Variants of an antibody Fv against a LAGLIDADG domain-containing protein

An aspartate on a target helix stood out in the starting complex, its charged side chain held by the antibody's CDR-H3 loop amid largely hydrophobic neighbours. The target was a homing endonuclease LAGLIDADG domain-containing protein from Candidatus Pacearchaeota, and the sequence used may represent one domain of it. All structures and all shifts in binding described here came from computation, not from experiment.

Target sequence: MKLKPSAKMKRRYLLIRGGKKDIENAILDYIGILGWANSSPYFVGQKGKEWILAVNRKELDRVKASFAVYPEKIEVIKVSGTLRGIK

Starting Fv: VH: QVQLVQSGAEVKKPGSSVKVSCKASGYTFTKFAINWVRQAPGQGLEYLGIILPAVDIPNYNEKFKGRVTITADKSTSTAYMELSSLRSEDTAVYYCARRGPTLSKKNKYKYVWGQGTMVTVSS VL: DVVMTQSPLSLPVTLGQPASISCRSSQSLQFSEEYIFLYWFQQRPGQSPRRLIYQASIRDSGVPDRFSGSGSGTDFTLKISRVEAEDVGVYYCMQGADLSPTFGQGTKLEIK

Computed backbone of the complex, before any changes:
């Protein structure tokens, strides 16, 4: 699914160690289609073997919770309000 | 053996509250969400809410928001559901259930249910 | 809320014959070809529910292969190829497309 963040939405950026498919599955499995739409996750890129994921600031806690209950390890290394803060 | 054991049946008066416990064993309590579902006599299943014990974050069915409180105690591996301002319509069997992820091709984790707790609300 | 509608609500079946239960959702439960948020549960008399099918068509472990699920979008079916006495109970479809899942009304399967 290719949903881009709204131009008016405030974002948070997560640096995540884990598989891209696992990250997607964790979010979808926990908060479903509607939760995916509300959180508007968007893979900005990679930093080494970690993924940079942008999400709606209002849904950050739910997204992080979905990683905590997923059976494959998904580790949030860093969270920032800016992409520069991820680097 | 994954197991969820719930507290015993309760008889309550309208306007009071009930708190049902759900003791988990046989797995790592913090790795799975716990759902709460109820079933009125002769009726279908109705979702109440969910909690993630690892982060203590609940989410509630909007129908019950303001009356239901779902909590978890990691030290005892026990989840709780409290329903306040009870009405006769709240008479039901209340179930806790361990939710597992379902989008993995190798889904090893079953949806496990507690035995149910009958709550009767009568004058 | 996503409304889940089952039919029939009552399903008397002769032992050894097939059974079919329909479930329709008010919104698509399909995120892509891979992700379908439709689940089937069985509740035997006097017992807690158990999950039979997830992602519309995948059997849980320990579920006999006489149970099969199919469908996409908003229309889904649970089939039992040969009904056995142990299959008596109520069958529910459930959507998991959000954090507030909803269930169908249930289909009571009985042996005639």
């Amino acid at each position: 699914m290719k949903l881009k963040p709204s131009a008016k939405m405030k974002r948070r950026y997560l640096l995540i160690r884990g598989g891209k498919k696992d990250i997607e599955n964790a979010i979808l499995d926990y908060i479903g289609i509607l939760g995916w739409a509300n959180s508007s996750p968007y893979f900005v890129g990679q930093k080494g073997k970690e993924w940079i994921l942008a999400v709606n600031r209002k849904e950050l806690d739910r997204v992080k919770a979905s990683f905590a209950v997923y059976p494959e390890k998904i580790e949030v290394i860093k969270v920032s309000g800016t992409l520069r803060g991820i680097k | 053996q994954v197991q969820l054991v719930q507290s015993g049946a309760e008889v309550k008066k309208p306007g009071s509250s009930v708190k049902v416990s759900c003791k988990a064993s046989g797995y790592t309590f913090t790795k799975f969400a716990i759902n709460w579902v109820r079933q009125a006599p002769g009726q279908g299943l109705e979702y109440l809410g969910i909690i993630l014990p690892a982060v203590d974050i609940p989410n509630y069915n909007e129908k019950f928001k303001g009356r239901v409180t779902i909590t978890a105690d990691k030290s005892t591996s026990t989840a709780y559901m409290e329903l306040s301002s009870l009405r006769s319509e709240d008479t039901a069997v209340y179930y806790c259930a361990r939710r597992g992820p379902t989008l993995s091709k190798k889904n090893k984790y079953k949806y496990v249910w507690g035995q149910g707790t009958m709550v009767t609300v009568s004058s | 809320d996503v409304v889940m509608t089952q039919s029939p609500l009552s399903l008397p079946v002769t032992l050894g014959q097939p059974a079919s239960i329909s479930c329709r959702s008010s919104q698509s439960l399909q995120f892509s070809e891979e992700y379908i948020f439709l689940y089937w549960f069985q509740q035997r008399p006097g017992q807690s529910p158990r999950r039979l099918i997830y992602q519309a068509s995948i059997r849980d472990s320990g579920v006999p292969d006489r149970f099969s699920g199919s469908g996409s979008g908003t229309d889904f079916t649970l089939k039992i190829s040969r009904v056995e006495a142990e299959d008596v109970g109520v069958y529910y479809c459930m959507q998991g497309a959000d954090l507030s899942p909803t269930f169908g009304q249930g289909t009571k399967l009985e042996i005639k």

Binder residues carry the prefix VH or VL and are numbered sequentially along each chain, while residues without a prefix belong to the target. At the start, the aspartate, D29, formed a salt bridge with VH R99 and hydrogen bonds with VH T102. The VL loops covered much of the surrounding stretch from N25 to W36, and CDR-H2 reached a second helical stretch at R62, A65 and V69. In each trial a variant was ranked against the reference, meaning the best design up to that point.

Trial 1 introduced VL L29→W in CDR-L1, and the modelled interaction stayed about as strong as that of the starting design. The leucine had only grazed target I33, and the much larger tryptophan did no more, so the added bulk apparently found little to cover. Elsewhere, some contacts formed and others lapsed. The starting design remained the reference.

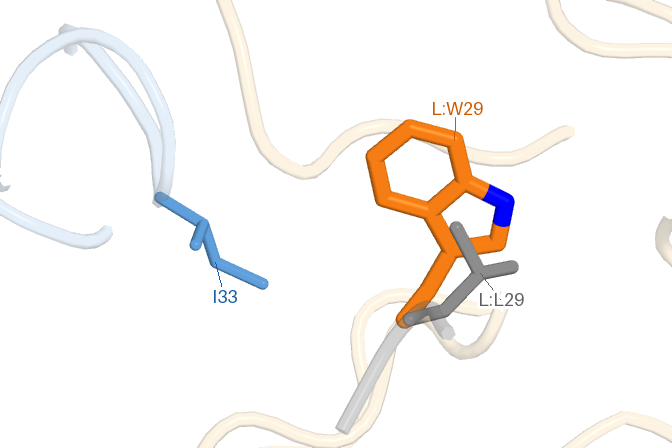
VL L29→W beside target I33, with the old side chain in gray, the new one in orange and the target in blue. Here and below, any dashes link polar atoms that lie close in one sampled model; the discussion ignores those that don't recur across predictions.

In trial 2, VH G100→F in CDR-H3 made no appreciable difference to the modelled interaction. Although its neighbours in the loop both touched the target, neither glycine nor phenylalanine held a steady contact at this position. VH S104 settled against Y70 and P71, while VH Y109 left P71 and VH R99 lost its packing with Y30, suggesting that the loop merely traded contacts. The mutation was not kept.

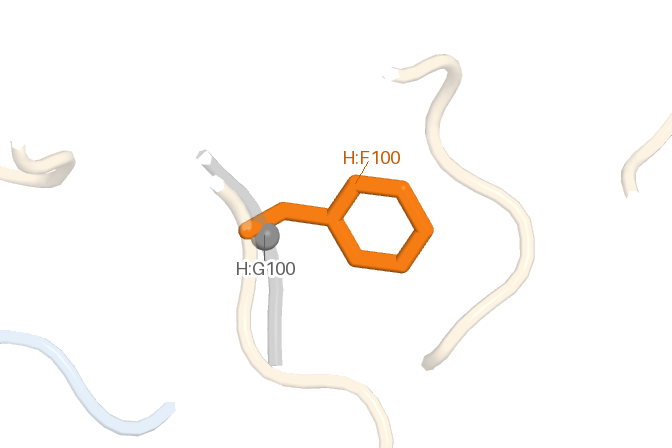
VH G100→F, with no target residue near enough to be drawn.

Trial 3 tested VH K31→L in CDR-H1 and left the modelled interaction essentially unchanged. The lysine had brushed A68, V69 and Y70, and the leucine brushed only A68 and V69. The position probably lay too far out on the rim for a hydrophobic side chain to bury useful surface, and the reference kept its lysine.

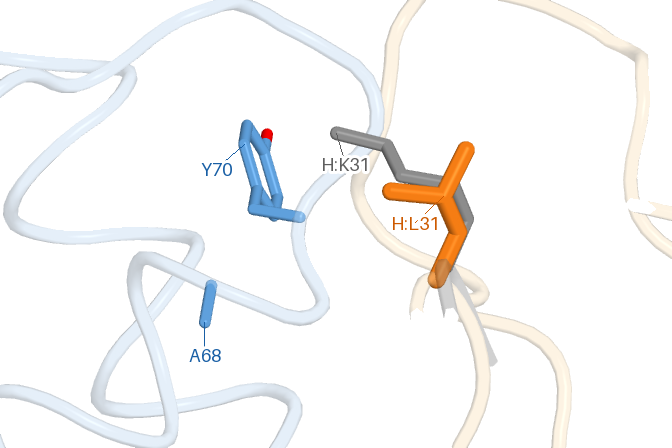
VH K31→L with target A68 and Y70.

With VL A97→T in CDR-L3, trial 4 gave a modelled interaction on a par with the reference. Both residues rested against I33 and hydrogen-bonded through their backbone to the backbone of I33 and L34. Such bonds need no particular side chain, which may explain why threonine fitted without adding anything. Alanine was retained.

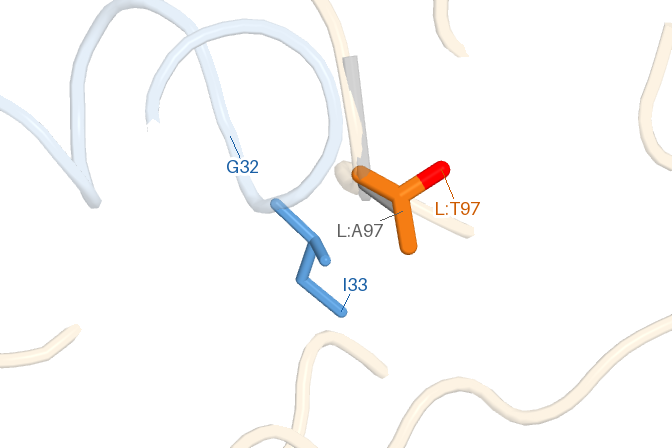
VL A97→T with target G32 and I33.

Trial 5 made the adjacent mutation, VL D98→V, and the modelled interaction grew neither stronger nor weaker. The aspartate had lain against L34, whereas the valine only skimmed I31 and L34. A more hydrophobic residue thus produced no closer fit, even beside hydrophobic target residues, and it was not carried forward.

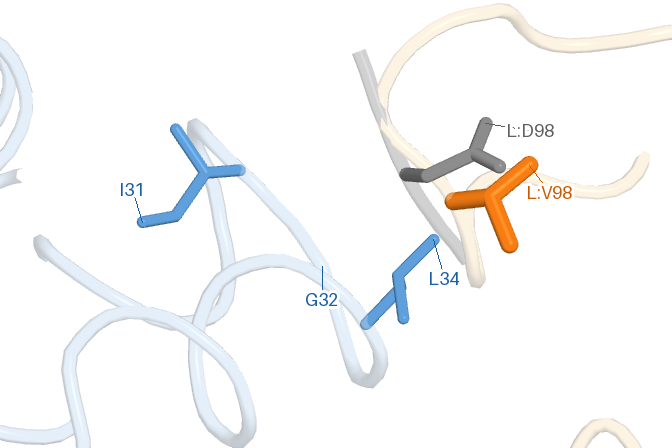
VL D98→V with target I31, G32 and L34.

In trial 6, VH R99→N in CDR-H3 left the strength of the modelled interaction about the same. The arginine had formed the salt bridge with D29, hydrogen-bonded to the backbone of D29 and Y30, and leaned on Y30. The shorter, neutral asparagine made no lasting contact. However, VH P101 now met D29, VH L103 gained a backbone hydrogen bond to it, and VH I57 reached D61. These may have offset the loss, although the latter two also appeared in unrelated variants. Arginine stayed in the reference.

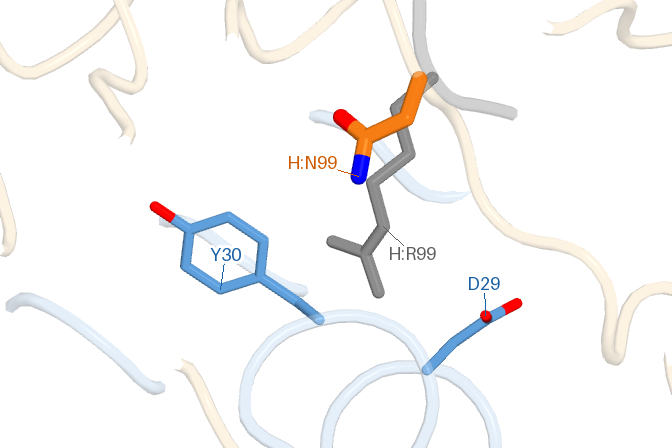
VH R99→N with target D29 and Y30.

Trial 7 examined VL F31→L in CDR-L1, with no clear effect on the modelled interaction. The phenylalanine had covered a hydrophobic patch formed by L28, I33 and W36. Leucine held on to L28 and I33 but no longer engaged W36, which suggested that this contact contributed little. The reference was unchanged.

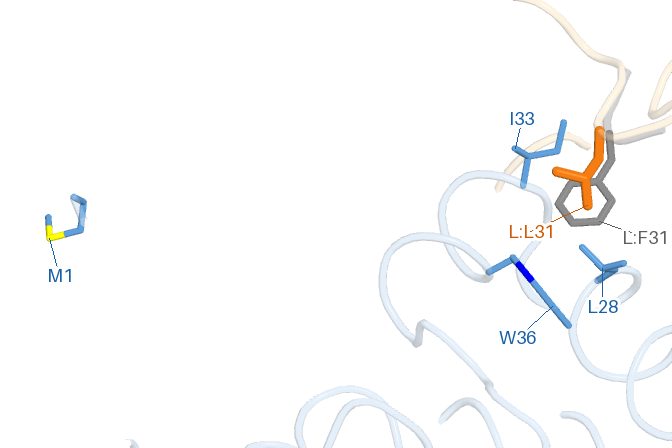
VL F31→L with target M1, L28, I33 and W36.

After VH F32→I in CDR-H1, the modelled interaction in trial 8 remained level with the reference. Both side chains made only glancing contact with V69, so the choice between an aromatic and a branched residue seemed to matter little to the target. The mutation was set aside.

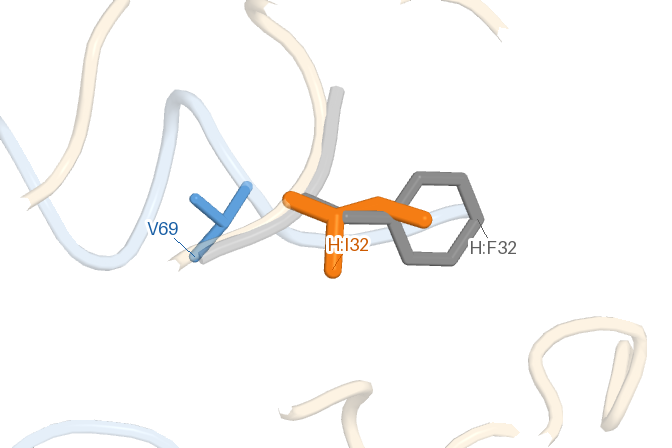
VH F32→I with target V69.

Trial 9 introduced VL Y35→K in CDR-L1, and the modelled interaction became stronger. The tyrosine had hydrogen-bonded to N25 and lain across N25 and L28. Lysine preserved the hydrogen bond without the packing, and the neighbouring VL E34 lost its salt bridge to K21, so the contacts alone did not explain the gain. A flexible, positive side chain may have suited a spot close to the acidic E24. This variant became the reference.

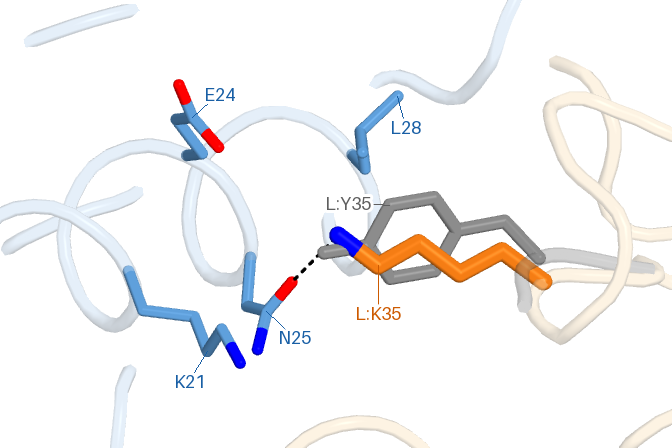
VL Y35→K with target K21, E24, N25 and L28.

In trial 10, adding VH I57→L in CDR-H2 strengthened the modelled interaction. In the reference, the isoleucine had only lightly touched Y30, D61 and A65, whereas the leucine sat against R62. Leucine branches one carbon farther from the backbone, which plausibly brought its methyl groups within reach of the arginine's aliphatic stem. The mutation was carried forward together with VL Y35→K.

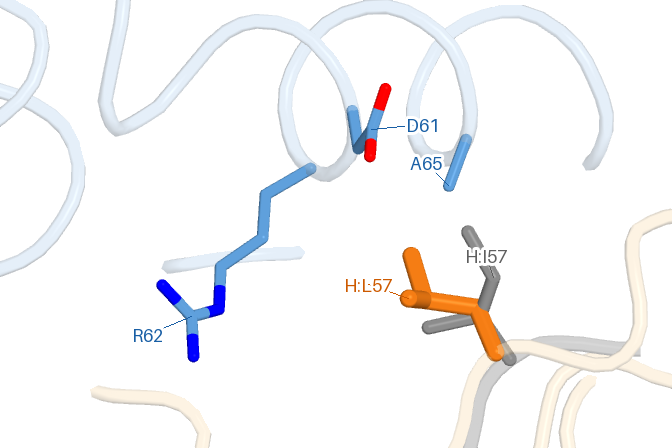
VH I57→L with target D61, R62 and A65.

Trial 11 tested VH L52→V, also in CDR-H2, and the modelled interaction got much stronger. The leucine in the reference had contacted A65 and V69. Valine kept both and also met Y30, as the leucine had in the starting complex, while nearby VH V55 closed onto A65. The shorter side chain may have let the loop sit more snugly on this hydrophobic helix face. A salt bridge between VL K35 and E24, present in the preceding reference, disappeared, so that pairing was apparently dispensable. The variant, now carrying three mutations, became the reference.

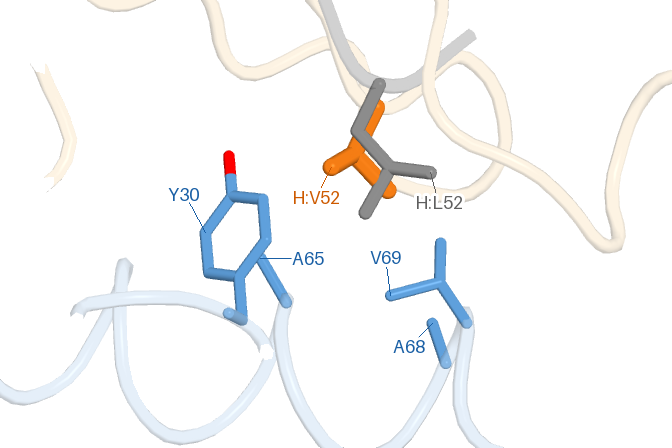
VH L52→V with target Y30, A65, A68 and V69.

With VL A97→L in trial 12, the modelled interaction roughly matched that of the new reference. The backbone hydrogen bonds to I33 and L34 persisted, and leucine extended the packing from I33 to L34 without evident benefit. Taken with the threonine variant, this suggested that the position worked mainly through its backbone. Alanine was again retained.

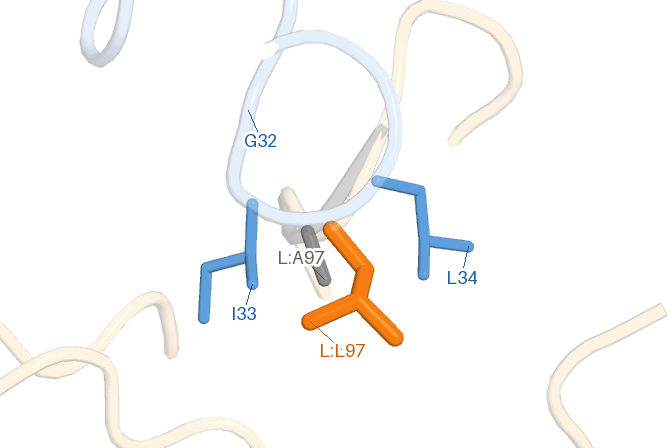
VL A97→L with target G32, I33 and L34.

Trial 13 examined VL L99→Y in CDR-L3, and the modelled interaction held at about the same strength. The leucine had nestled among Y30, I31 and R62. Tyrosine gave up Y30, spread onto L34, G35 and E59, and hydrogen-bonded to N38 and E59. Elsewhere, VH R99 regained a D29 salt bridge that the reference lacked, but the hydrogen bonds from VH N59 to R62 and from the VH T102 side chain to D29 were lost. Gains and losses probably cancelled, and the mutation was not adopted.

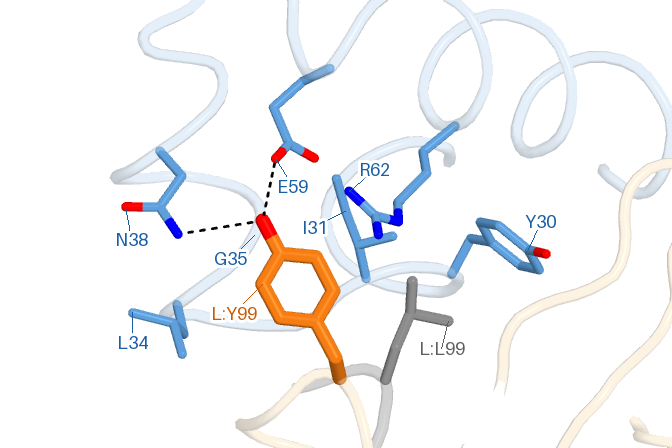
VL L99→Y with target Y30, I31, L34, G35, N38, E59 and R62.

In trial 14, VL F31→Y did not noticeably alter the modelled interaction. Like leucine before it, tyrosine covered L28 and I33 but lost W36. All three residues tried here shared the L28 and I33 contacts, which may be why they ranked alike. The reference kept phenylalanine.

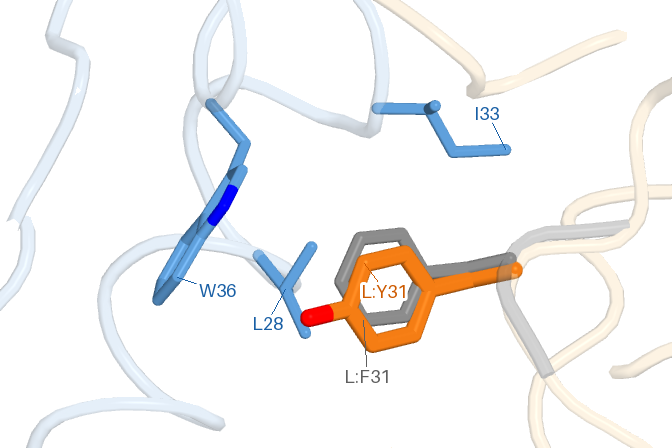
VL F31→Y with target L28, I33 and W36.

Trial 15 introduced VH K105→N in CDR-H3, leaving the modelled interaction much as it was. The lysine had only fleetingly approached E72, and asparagine had no stable partner. With no salt bridge to lose, removing the charge presumably cost little, and a new backbone hydrogen bond from VH L103 to N25 brought no clear advantage. The mutation was not kept.

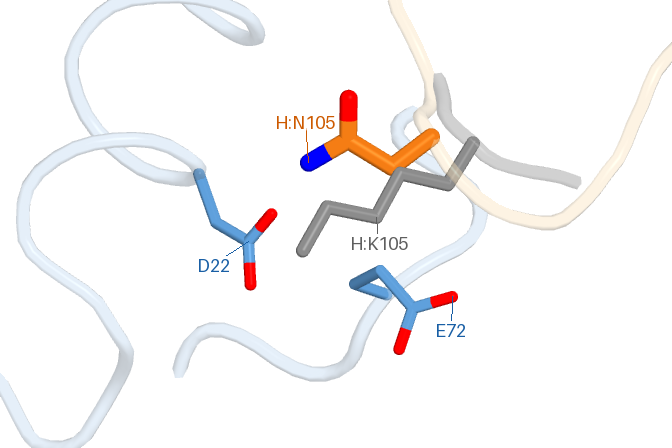
VH K105→N with target D22 and E72.

The best design overall was that of trial 11, VH L52→V + VH I57→L + VL Y35→K. Its modelled interaction was much stronger than that of the starting design, and its interface was predicted with confidence.

Final Fv: VH: QVQLVQSGAEVKKPGSSVKVSCKASGYTFTKFAINWVRQAPGQGLEYLGIIVPAVDLPNYNEKFKGRVTITADKSTSTAYMELSSLRSEDTAVYYCARRGPTLSKKNKYKYVWGQGTMVTVSS VL: DVVMTQSPLSLPVTLGQPASISCRSSQSLQFSEEKIFLYWFQQRPGQSPRRLIYQASIRDSGVPDRFSGSGSGTDFTLKISRVEAEDVGVYYCMQGADLSPTFGQGTKLEIK

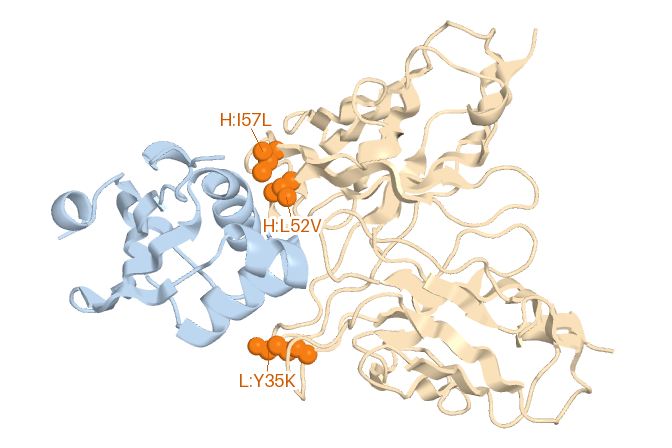
The whole final complex, with the target in pale blue, the binder in pale orange and the side chains from VH L52→V + VH I57→L + VL Y35→K as orange spheres.

Against this target, the predictions favored a binder that covered both helical stretches with closely fitting side chains. In CDR-H2, they preferred a compact valine at VH 52 against Y30, A65 and V69, and a leucine at VH 57 against D61 and R62, alongside VH V55 on A65 and a hydrogen bond from VH N59 to R62. At the polar edge near N25, they preferred lysine to tyrosine at VL 35. The rest of the modelled interface rested on hydrophobic residues at VL 31 and VL 37 over L28 and I33, leucine or tyrosine at VL 99 by I31 and R62, and the backbone of VL 97 paired with I33 and L34. CDR-H3 held D29 through VH T102 and VH L103 and lay along the target loop from Y70 to E72, though the residues making those contacts were not varied.

The predictions argued against the longer leucine at VH 52 and the β-branched isoleucine at VH 57. They gave no reward for extra bulk or hydrophobicity at VL 29, VL 98, VH 31 or VH 100, and neither a lost salt bridge nor added hydrogen bonds reliably changed the ranking. What they favored most was a small adjustment of side-chain shape where CDR-H2 met the target.